Biochemist: Which surface of the target does the binder cover?

Structural biologist: A mostly helical patch on a putative transcriptional regulator from Fervidobacterium, where leucines and a valine lie among lysines and glutamates. The binder is a nanobody. Its structures are predicted and every binding change is computed from them, with nothing measured.

Biochemist: Here are the sequences, each numbered sequentially, with no antibody numbering scheme.

Target: MRRKCACQHRGEGHHGPHICEQIGFSVGDYLTAVILKELSKKPMHGYELYDKISQAEYYPFKHDQSVIYSLLRKLNAHGLVSYSLQEGNGGLRKVYEITEEGLKYLEQLVEYISRLKQAFDLFLNA

Starting nanobody: EVQLVESGGGVVQPGGSLRLSCVASRIIDDIDLMAWYRQTPGNQRDWLATINWTGKSAYADSVKGRFTVSRDNAKNTVYLQMNSLRPEDTALYYCRDLFEQYWGQGTLVTVSS

In silico complex, binder last:
């Protein structure tokens, strides 16, 4: 059974995910942070986002397009990203944008990653 | 390397207003995602607000409606407009690029009668 964060009751989970309510930090959590970071810079459709992440030095893991789209759907369902329909090559395409709740969650992820970086530095030098 | 310099702090009476400025000295990189924090003695820094390149922003519940973050990209400057100030807003205020590890010295805001 995964250990829950102390803040898990009283409606905290109804306003989108909170990183303090998770046990561990997966590659999928990191991919969420990467997606939100890129969308914080500008809106993008899914292919642009996939291409950006594939070229990003700070995300050296392999992934396929379906993983990105599945995660975008999950993030949209939690209110962390939204999309609008715009005309593109071959018809209408979803253009994703980070929401205000997404910006809040991204700040939490950055703080969590900063703590992990500190821990990793200590581990490697211990 | 980005150097951030906060300014505009001071002493103000309850109900008053202040505007803080944060100037970035890094010329070749754009400021993408900027945030304001504050800290009282003995406590961790509290997040207040975030603003991205296009001006989309988010606020902590404790300041939403009273504080407004804005930016002037031509000047590499981010602002925090603080209205309806309360004694509990007394703190050292910091800005940062959210993805940077460095903190400046901050600017002190004191709200007292």
């Amino acid at each position: 059974m995964r250990r829950k964060c102390a803040c898990q009751h009283r409606g905290e989970g109804h306003h989108g995910p909170h990183i303090c309510e998770q046990i561990g930090f997966s590659v999928g959590d990191y991919l969420t942070a990467v997606i939100l970071k890129e969308l914080s810079k500008k809106p993008m459709h899914g292919y642009e986002l996939y291409d950006k992440i594939s070229q990003a030095e700070y995300y050296p893991f392999k992934h396929d397009q379906s993983v990105i789209y599945s995660l975008l759907r999950k993030l949209n369902a939690h209110g962390l990203v939204s999309y609008s329909l715009q005309e593109g090559n071959g018809g209408l395409r979803k253009v994703y944008e980070i929401t205000e709740e997404g910006l809040k969650y991204l700040e939490q992820l950055v703080e969590y990653i900063s703590r992990l970086k500190q821990a990793f530095d200590l581990f490697l030098n211990a | 390397e980005v150097q951030l310099v906060e300014s505009g702090g001071g002493v103000v009476q309850p109900g008053g207003s202040l505007r803080l400025s944060c100037v970035a000295s890094r010329i070749i990189d754009d400021i993408d995602l900027m945030a304001w924090y504050r800290q009282t003695p003995g406590n961790q820094r509290d997040w207040l607000a975030t603003i991205n390149w296009t001006g989309k922003s988010a606020y902590a519940d404790s300041v939403k409606g009273r504080f407004t973050v804005s930016r002037d990209n031509a000047k590499n400057t981010v602002y925090l407009q603080m209205n309806s100030l309360r004694p509990e807003d007394t703190a050292l205020y910091y800005c940062r690029d959210l993805f940077e590890q460095y903190w400046g010295q901050g600017t002190l805001v004191t709200v007292s009668s």

What happens with Phe99 to Asp, in the binder's CDR3 loop?

Structural biologist: Phe99 rests against target Lys37 and Val110. With Asp, the modelled interaction gets much weaker. No reliable pose emerges, probably because a short, charged side chain cannot replace a ring covering nonpolar surface.

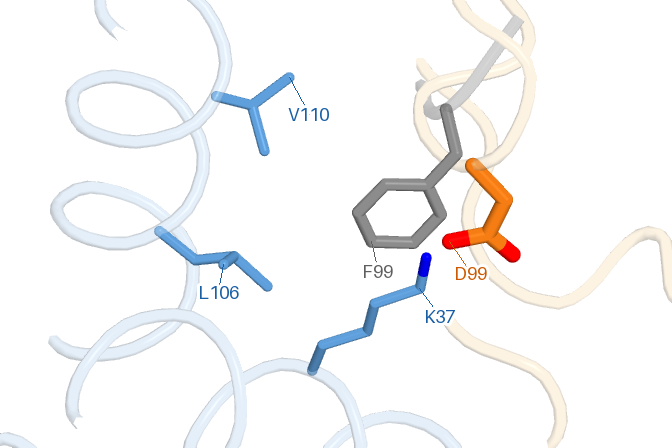
Phe99 to Asp, with the old side chain gray, the new one orange, and target Lys37, Leu106 and Val110 blue. The close-ups each come from a single predicted structure, whose polar contacts are dashed; the description keeps to bonds found in a majority of the models.

Biochemist: And Phe99 to Trp?

Structural biologist: This enlarges the ring facing target Lys37 and Val110, and is predicted to be deleterious. Trp keeps both contacts and adds target Leu106, so the contacts alone don't explain the loss; its bulk may fit less comfortably.

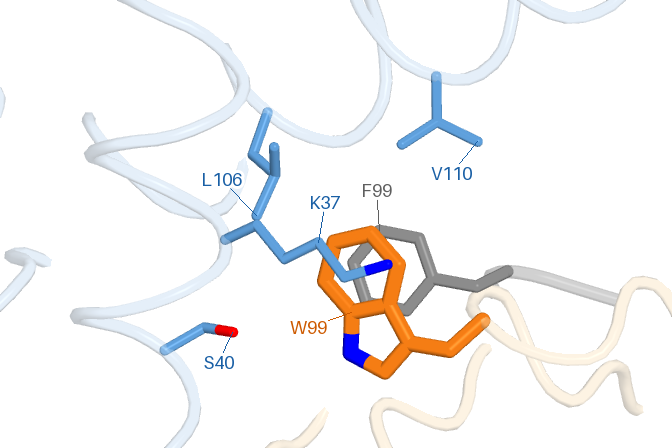
Phe99 to Trp beside target Lys37, Ser40, Leu106 and Val110.

Biochemist: What about Ser57 to Val, in CDR2?

Structural biologist: Ser57 only grazes target Glu100 and Leu103. The modelled interaction gets stronger, making this the best design so far. Val touches the same residues just as lightly, while binder Leu33 loses target Ser40 and binder Leu98 loses target Val110. Nothing there accounts for the gain, though Val may steady the local backbone.

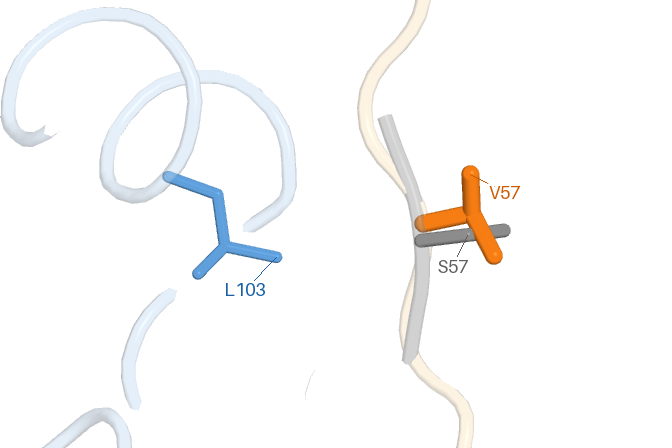
Ser57 to Val near target Leu103.

Biochemist: With Val57 carried forward, what does Asn52 to Glu do?

Structural biologist: Asn52, in CDR2, hydrogen-bonds to the backbone of target Ser40. The substitution is predicted to be strongly deleterious, and the binder cannot be placed with confidence. Glu is longer and lacks the amide's hydrogen-bond donor, which probably costs that bond.

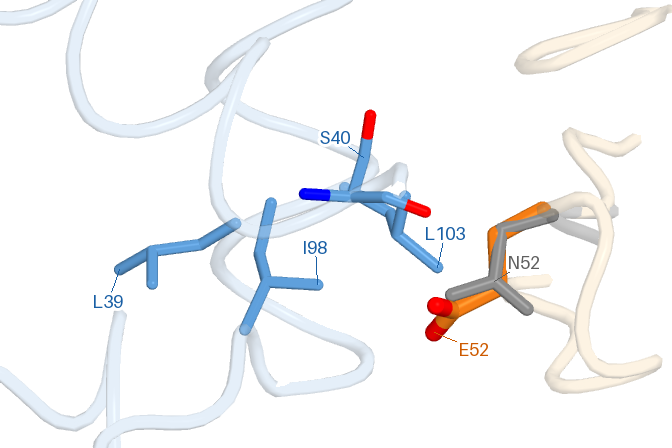
Asn52 to Glu among target Leu39, Ser40, Ile98 and Leu103.

Biochemist: How about Ala58 to Val together with Phe99 to Glu?

Structural biologist: In the best design so far, CDR2's Ala58 nestles against target Glu100, Leu103 and Lys104, and Phe99 against target Lys37 and Leu106. The modelled interaction gets far weaker, with no dependable pose. Crowding at 58 or charge at 99 could be responsible, and this mutant cannot separate them.

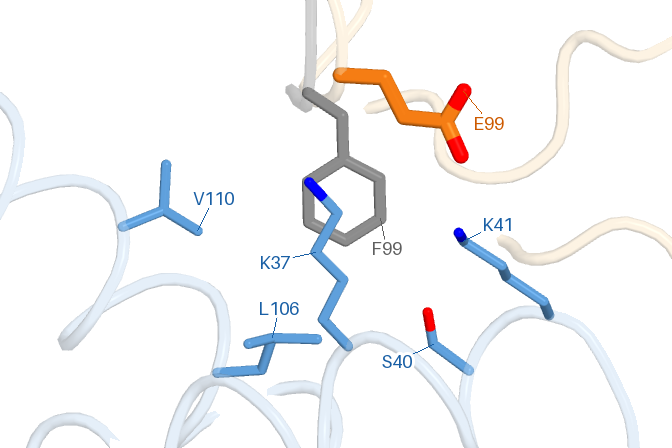
Phe99 to Glu, overlaid on the earlier pose, near target Lys37, Leu106 and Val110.

Biochemist: What if Asn52 goes to Ser?

Structural biologist: That again replaces the partner of target Ser40's backbone, and the modelled interaction gets weaker. Ser only brushes target Ser40 and Leu103, and seems too short to make the hydrogen bond. Binder Lys64 gains a salt bridge to target Glu100 and binder Leu98 regains target Val110, but these don't compensate.

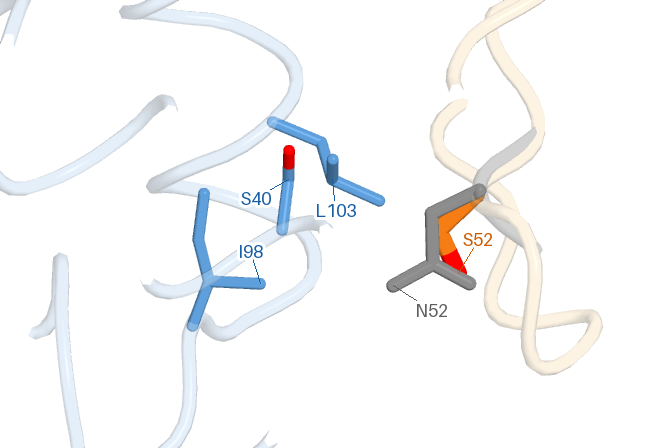
Asn52 to Ser with target Ser40, Ile98 and Leu103.

Biochemist: And Thr50 to Val with Leu98 to Tyr?

Structural biologist: Thr50 in CDR2 lightly touches target Leu103 and Glu107, while Leu98 in CDR3 leans on that same glutamate. The pair is predicted to be highly deleterious and leaves the pose uncertain. Tyr may be too large, or the Thr hydroxyl may matter.

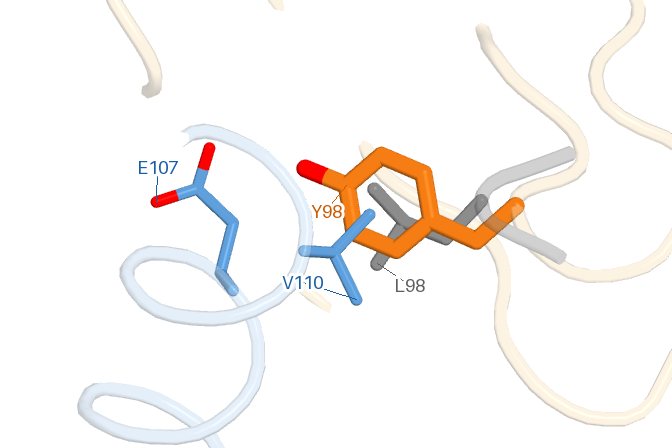
Leu98 to Tyr, overlaid on the earlier pose, beside target Glu107 and Val110.

Biochemist: What does Leu98 to Ile do alone?

Structural biologist: Leu98 lies against target Glu107, and with its isomer the modelled interaction gets much weaker. Ile contacts target Val110 instead, and binder Asn52 picks up target Leu103. Branching closer to the backbone apparently redirects the side chain, so equal size and hydrophobicity don't ensure an equal fit.

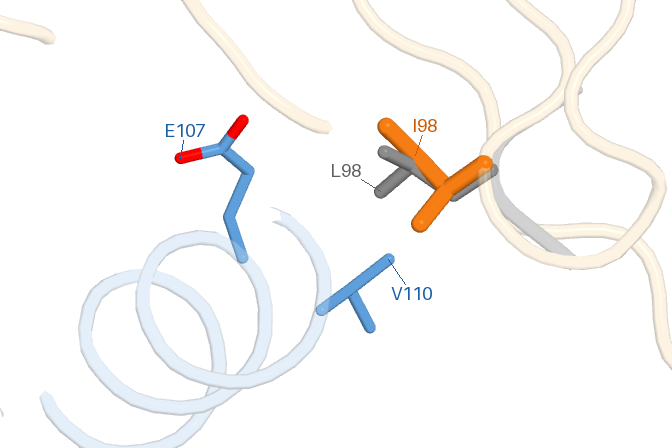
Leu98 to Ile beside target Glu107 and Val110.

Biochemist: How does Ile31 to Phe with Thr54 to Leu fare?

Structural biologist: Ile31 in CDR1 contacts target Lys41, whereas Thr54 in CDR2 has no lasting partner. This mutant is predicted to be beneficial and becomes the best design so far. Phe31 makes no steady contact, Leu54 skims target Lys41, Lys42 and Pro43, and binder Leu98 recovers target Val110. Packing may improve overall, but neither substitution can take the credit alone.

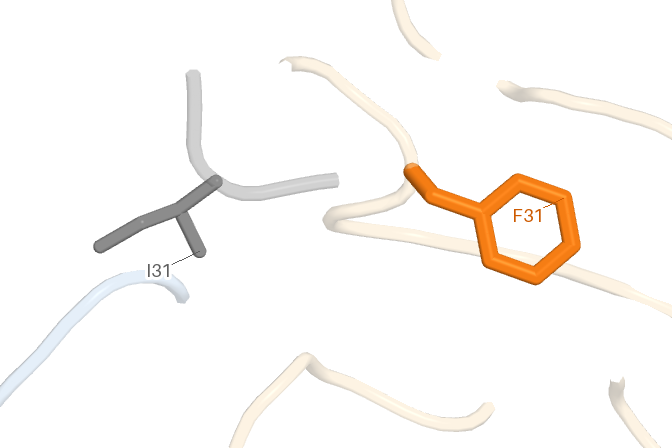
Ile31 to Phe, with the old binder overlaid on the new pose and no target residue close enough to draw.

Biochemist: Keeping both, what about Ala58 to His?

Structural biologist: Ala58 sits against target Glu100, Leu103 and Lys104. The modelled interaction gets far weaker, and no convincing pose remains. There is probably little room beyond a methyl group, which would also fit the mutant containing Val58.

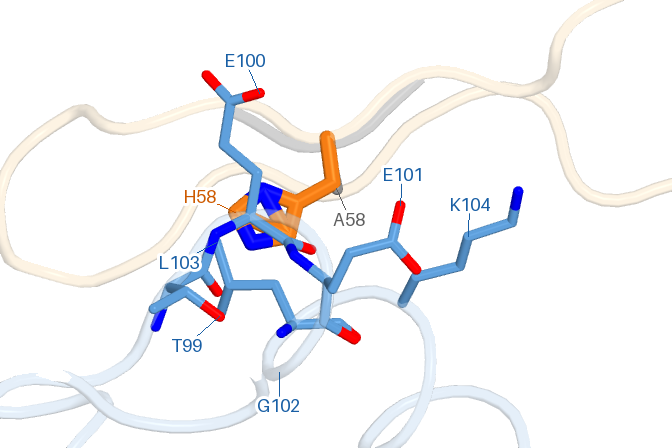
Ala58 to His, overlaid on the earlier pose, against target Glu100, Leu103 and Lys104.

Biochemist: And Lys56 to Arg plus Arg96 to Asn?

Structural biologist: Lys56 in CDR2 forms a salt bridge with target Glu97 and lies along Ile98, Thr99 and Leu103. Arg96 in CDR3 pairs with target Glu111. Together the substitutions are predicted to be strongly deleterious, without a trustworthy pose. Losing the charge at 96 is a plausible cause, though Arg56 could contribute.

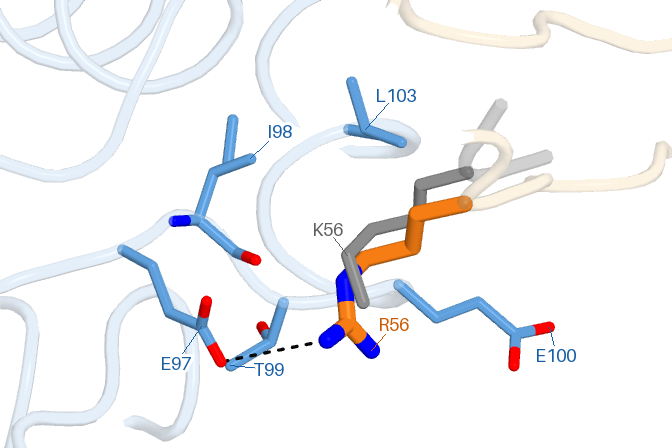
Lys56 to Arg near target Glu97, Ile98, Thr99 and Leu103.

Biochemist: What comes of Asn52 to Lys with Val57 to Tyr?

Structural biologist: Asn52 bonds to target Ser40's backbone, and Val57 just reaches target Glu100 and Leu103. The modelled interaction gets much weaker, and the binder's placement becomes unreliable. The other substitutions at 52 point toward a lost hydrogen bond, but Tyr57 isn't cleared.

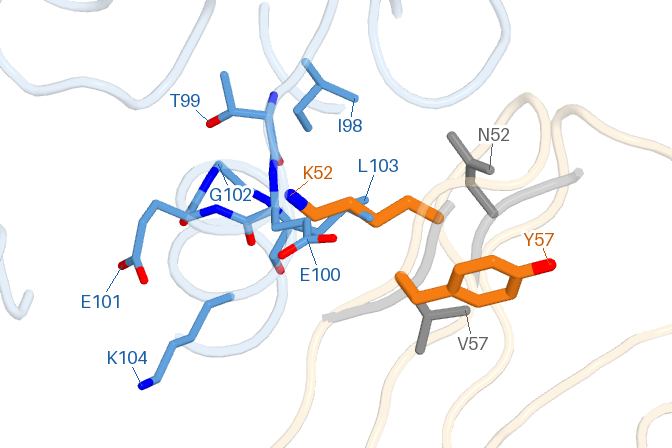
Asn52 to Lys and Val57 to Tyr, overlaid on the earlier pose, beside target Ile98 through Lys104.

Biochemist: What about Arg96 to Lys?

Structural biologist: Arg96 makes the salt bridge to target Glu111. With Lys the modelled interaction gets stronger, and this is now the best design so far. The bridge persists and binder Gln101 gains a hydrogen bond to the same glutamate, although binder Lys56 loses target Glu97 and binder Leu98 loses target Val110. The slimmer cation may leave room for Gln101 to approach.

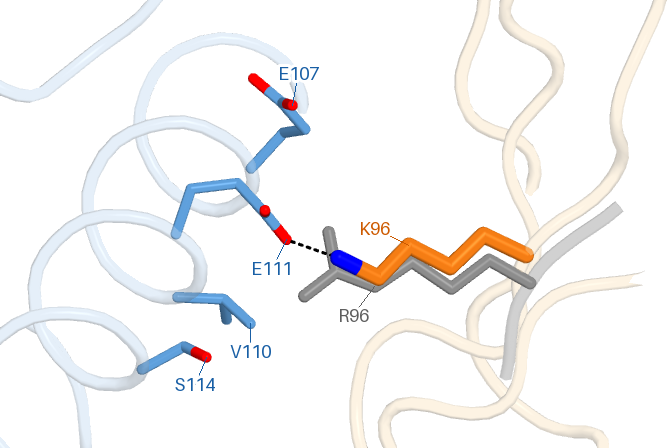
Arg96 to Lys with target Glu107, Val110, Glu111 and Ser114.

Biochemist: From there, what does Lys96 to Gly do?

Structural biologist: It removes the side chain paired with target Glu111, and is predicted to be severely deleterious. The pose is unresolved. Gly may loosen the loop, but together with the mutant containing Asn96, this suggests the positive charge matters.

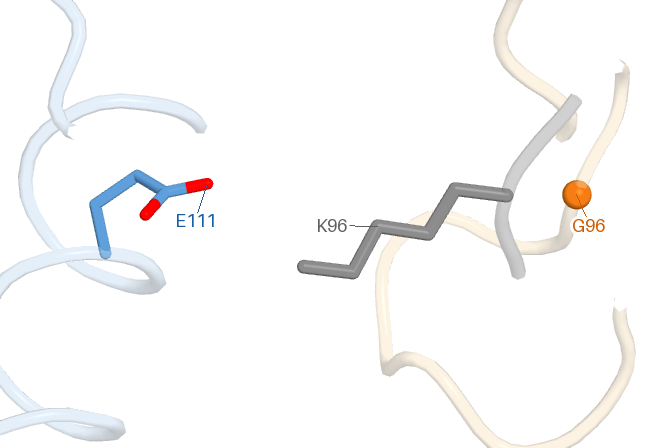
Lys96 to Gly opposite target Glu111.

Biochemist: And Thr50 to Tyr?

Structural biologist: Thr50 makes only glancing contact with target Leu103 and Glu107. The modelled interaction gets far weaker, with no credible pose. A lightly touching residue need not have spare room around it, and the ring probably crowds the target helix.

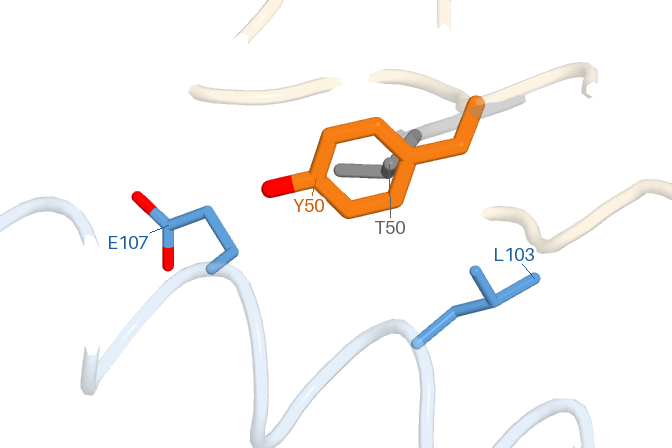
Thr50 to Tyr facing target Leu103 and Glu107.

Biochemist: How about Asp32 to Glu, in CDR1?

Structural biologist: Asp32 scarcely reaches target Lys41. The substitution is predicted to be neutral and isn't carried forward. Glu settles more fully against that lysine, but such a contact may be worth little if it stays exposed to water.

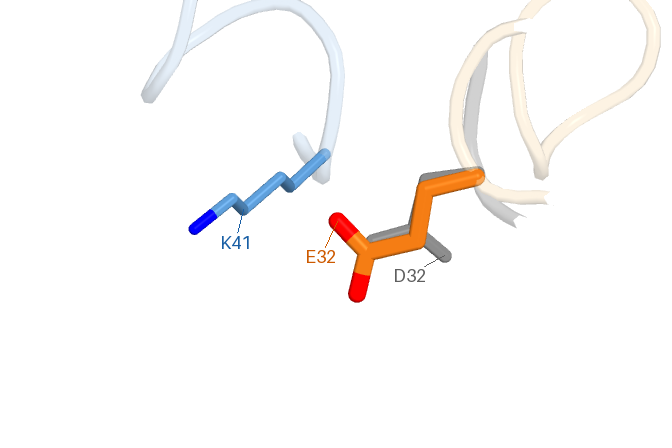
Asp32 to Glu beside target Lys41.

Biochemist: What happens with Lys56 to Leu?

Structural biologist: Lys56 now runs along target Ile98, Thr99 and Leu103. The modelled interaction gets much weaker. Leu keeps those contacts and adds target Glu100, so lost contacts aren't the explanation. Lysine's charge may suit this acidic neighborhood even without a steady salt bridge.

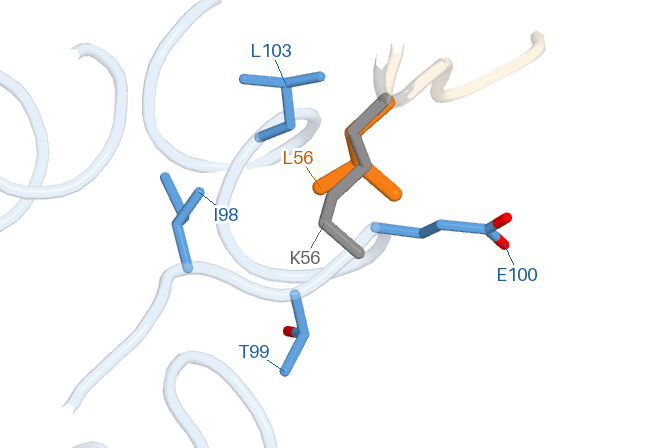
Lys56 to Leu with target Ile98, Thr99, Glu100 and Leu103.

Biochemist: And Phe31 to Leu?

Structural biologist: Phe31 has no persistent contact with the target. The modelled interaction is essentially unchanged, so Phe stays. Leu finds no partner either, suggesting that an aromatic ring isn't needed here.

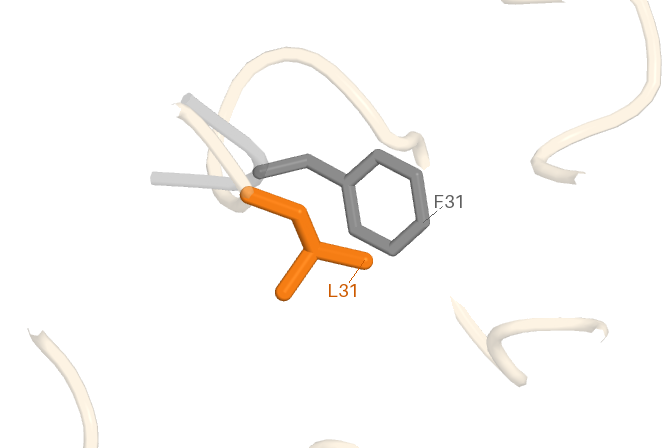
Phe31 to Leu, with no target residue near enough to show.

Biochemist: What about Asp32 to Glu combined with the binder's Glu100 to Arg?

Structural biologist: Asp32 brushes target Lys41, and binder Glu100, in CDR3, has no stable target contact. The combination is predicted to be neutral and isn't kept. Glu32 again rests on target Lys41, while Arg100 remains unengaged, which is probably why the charge reversal is tolerated.

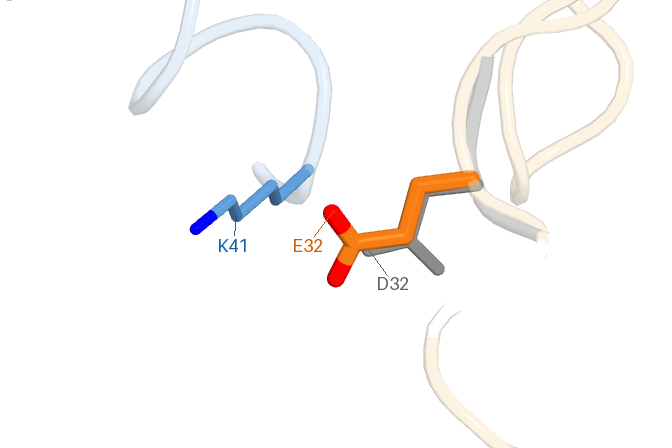
Asp32 to Glu next to target Lys41.

Biochemist: Which design is best overall?

Structural biologist: The one carrying Ile31 to Phe, Thr54 to Leu, Ser57 to Val and Arg96 to Lys. Its modelled interaction is much stronger than the starting design's, and its interface is predicted with confidence.

Final nanobody: EVQLVESGGGVVQPGGSLRLSCVASRIIDDFDLMAWYRQTPGNQRDWLATINWLGKVAYADSVKGRFTVSRDNAKNTVYLQMNSLRPEDTALYYCKDLFEQYWGQGTLVTVSS

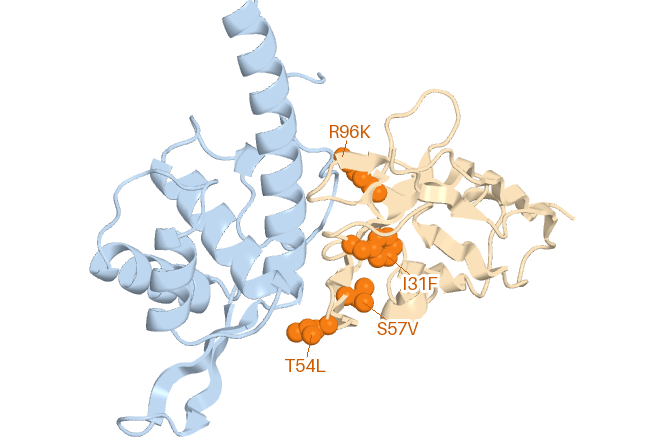
The final complex, with the target pale blue, the binder pale orange and side chains that differ from the start as orange spheres.

Biochemist: So what does this target want from a binder?

Structural biologist: The predictions favor well-placed polar groups around closely fitted packing. Target Glu111 prefers a positive partner at binder position 96, Lys over Arg, with binder Gln101 hydrogen-bonding to target Glu111 and Ser114. The backbone of target Ser40 is best served by binder Asn52, and the stretch around target Ile98, Thr99 and Leu103 by binder Lys56.

For packing, they favor the binder's small Ala58 against target Glu100, Leu103 and Lys104, its Leu98 against target Glu107, and its Phe99 over target Lys37 and Val110. Framework Tyr37 hydrogen-bonds to target Glu107, framework Trp47 covers target Lys104 and Glu107, and CDR1's Leu33 meets target Leu106, though no mutant tests those three.

On the binder, the predictions argue against bulk at 50 or 58, an acid or a larger ring at 99, Ile at 98, Leu at 56, replacing Asn52 and removing the charge at 96. They favor Val at 57, accept Leu54 alongside Phe or Leu at 31, and leave some freedom at 32 and 100.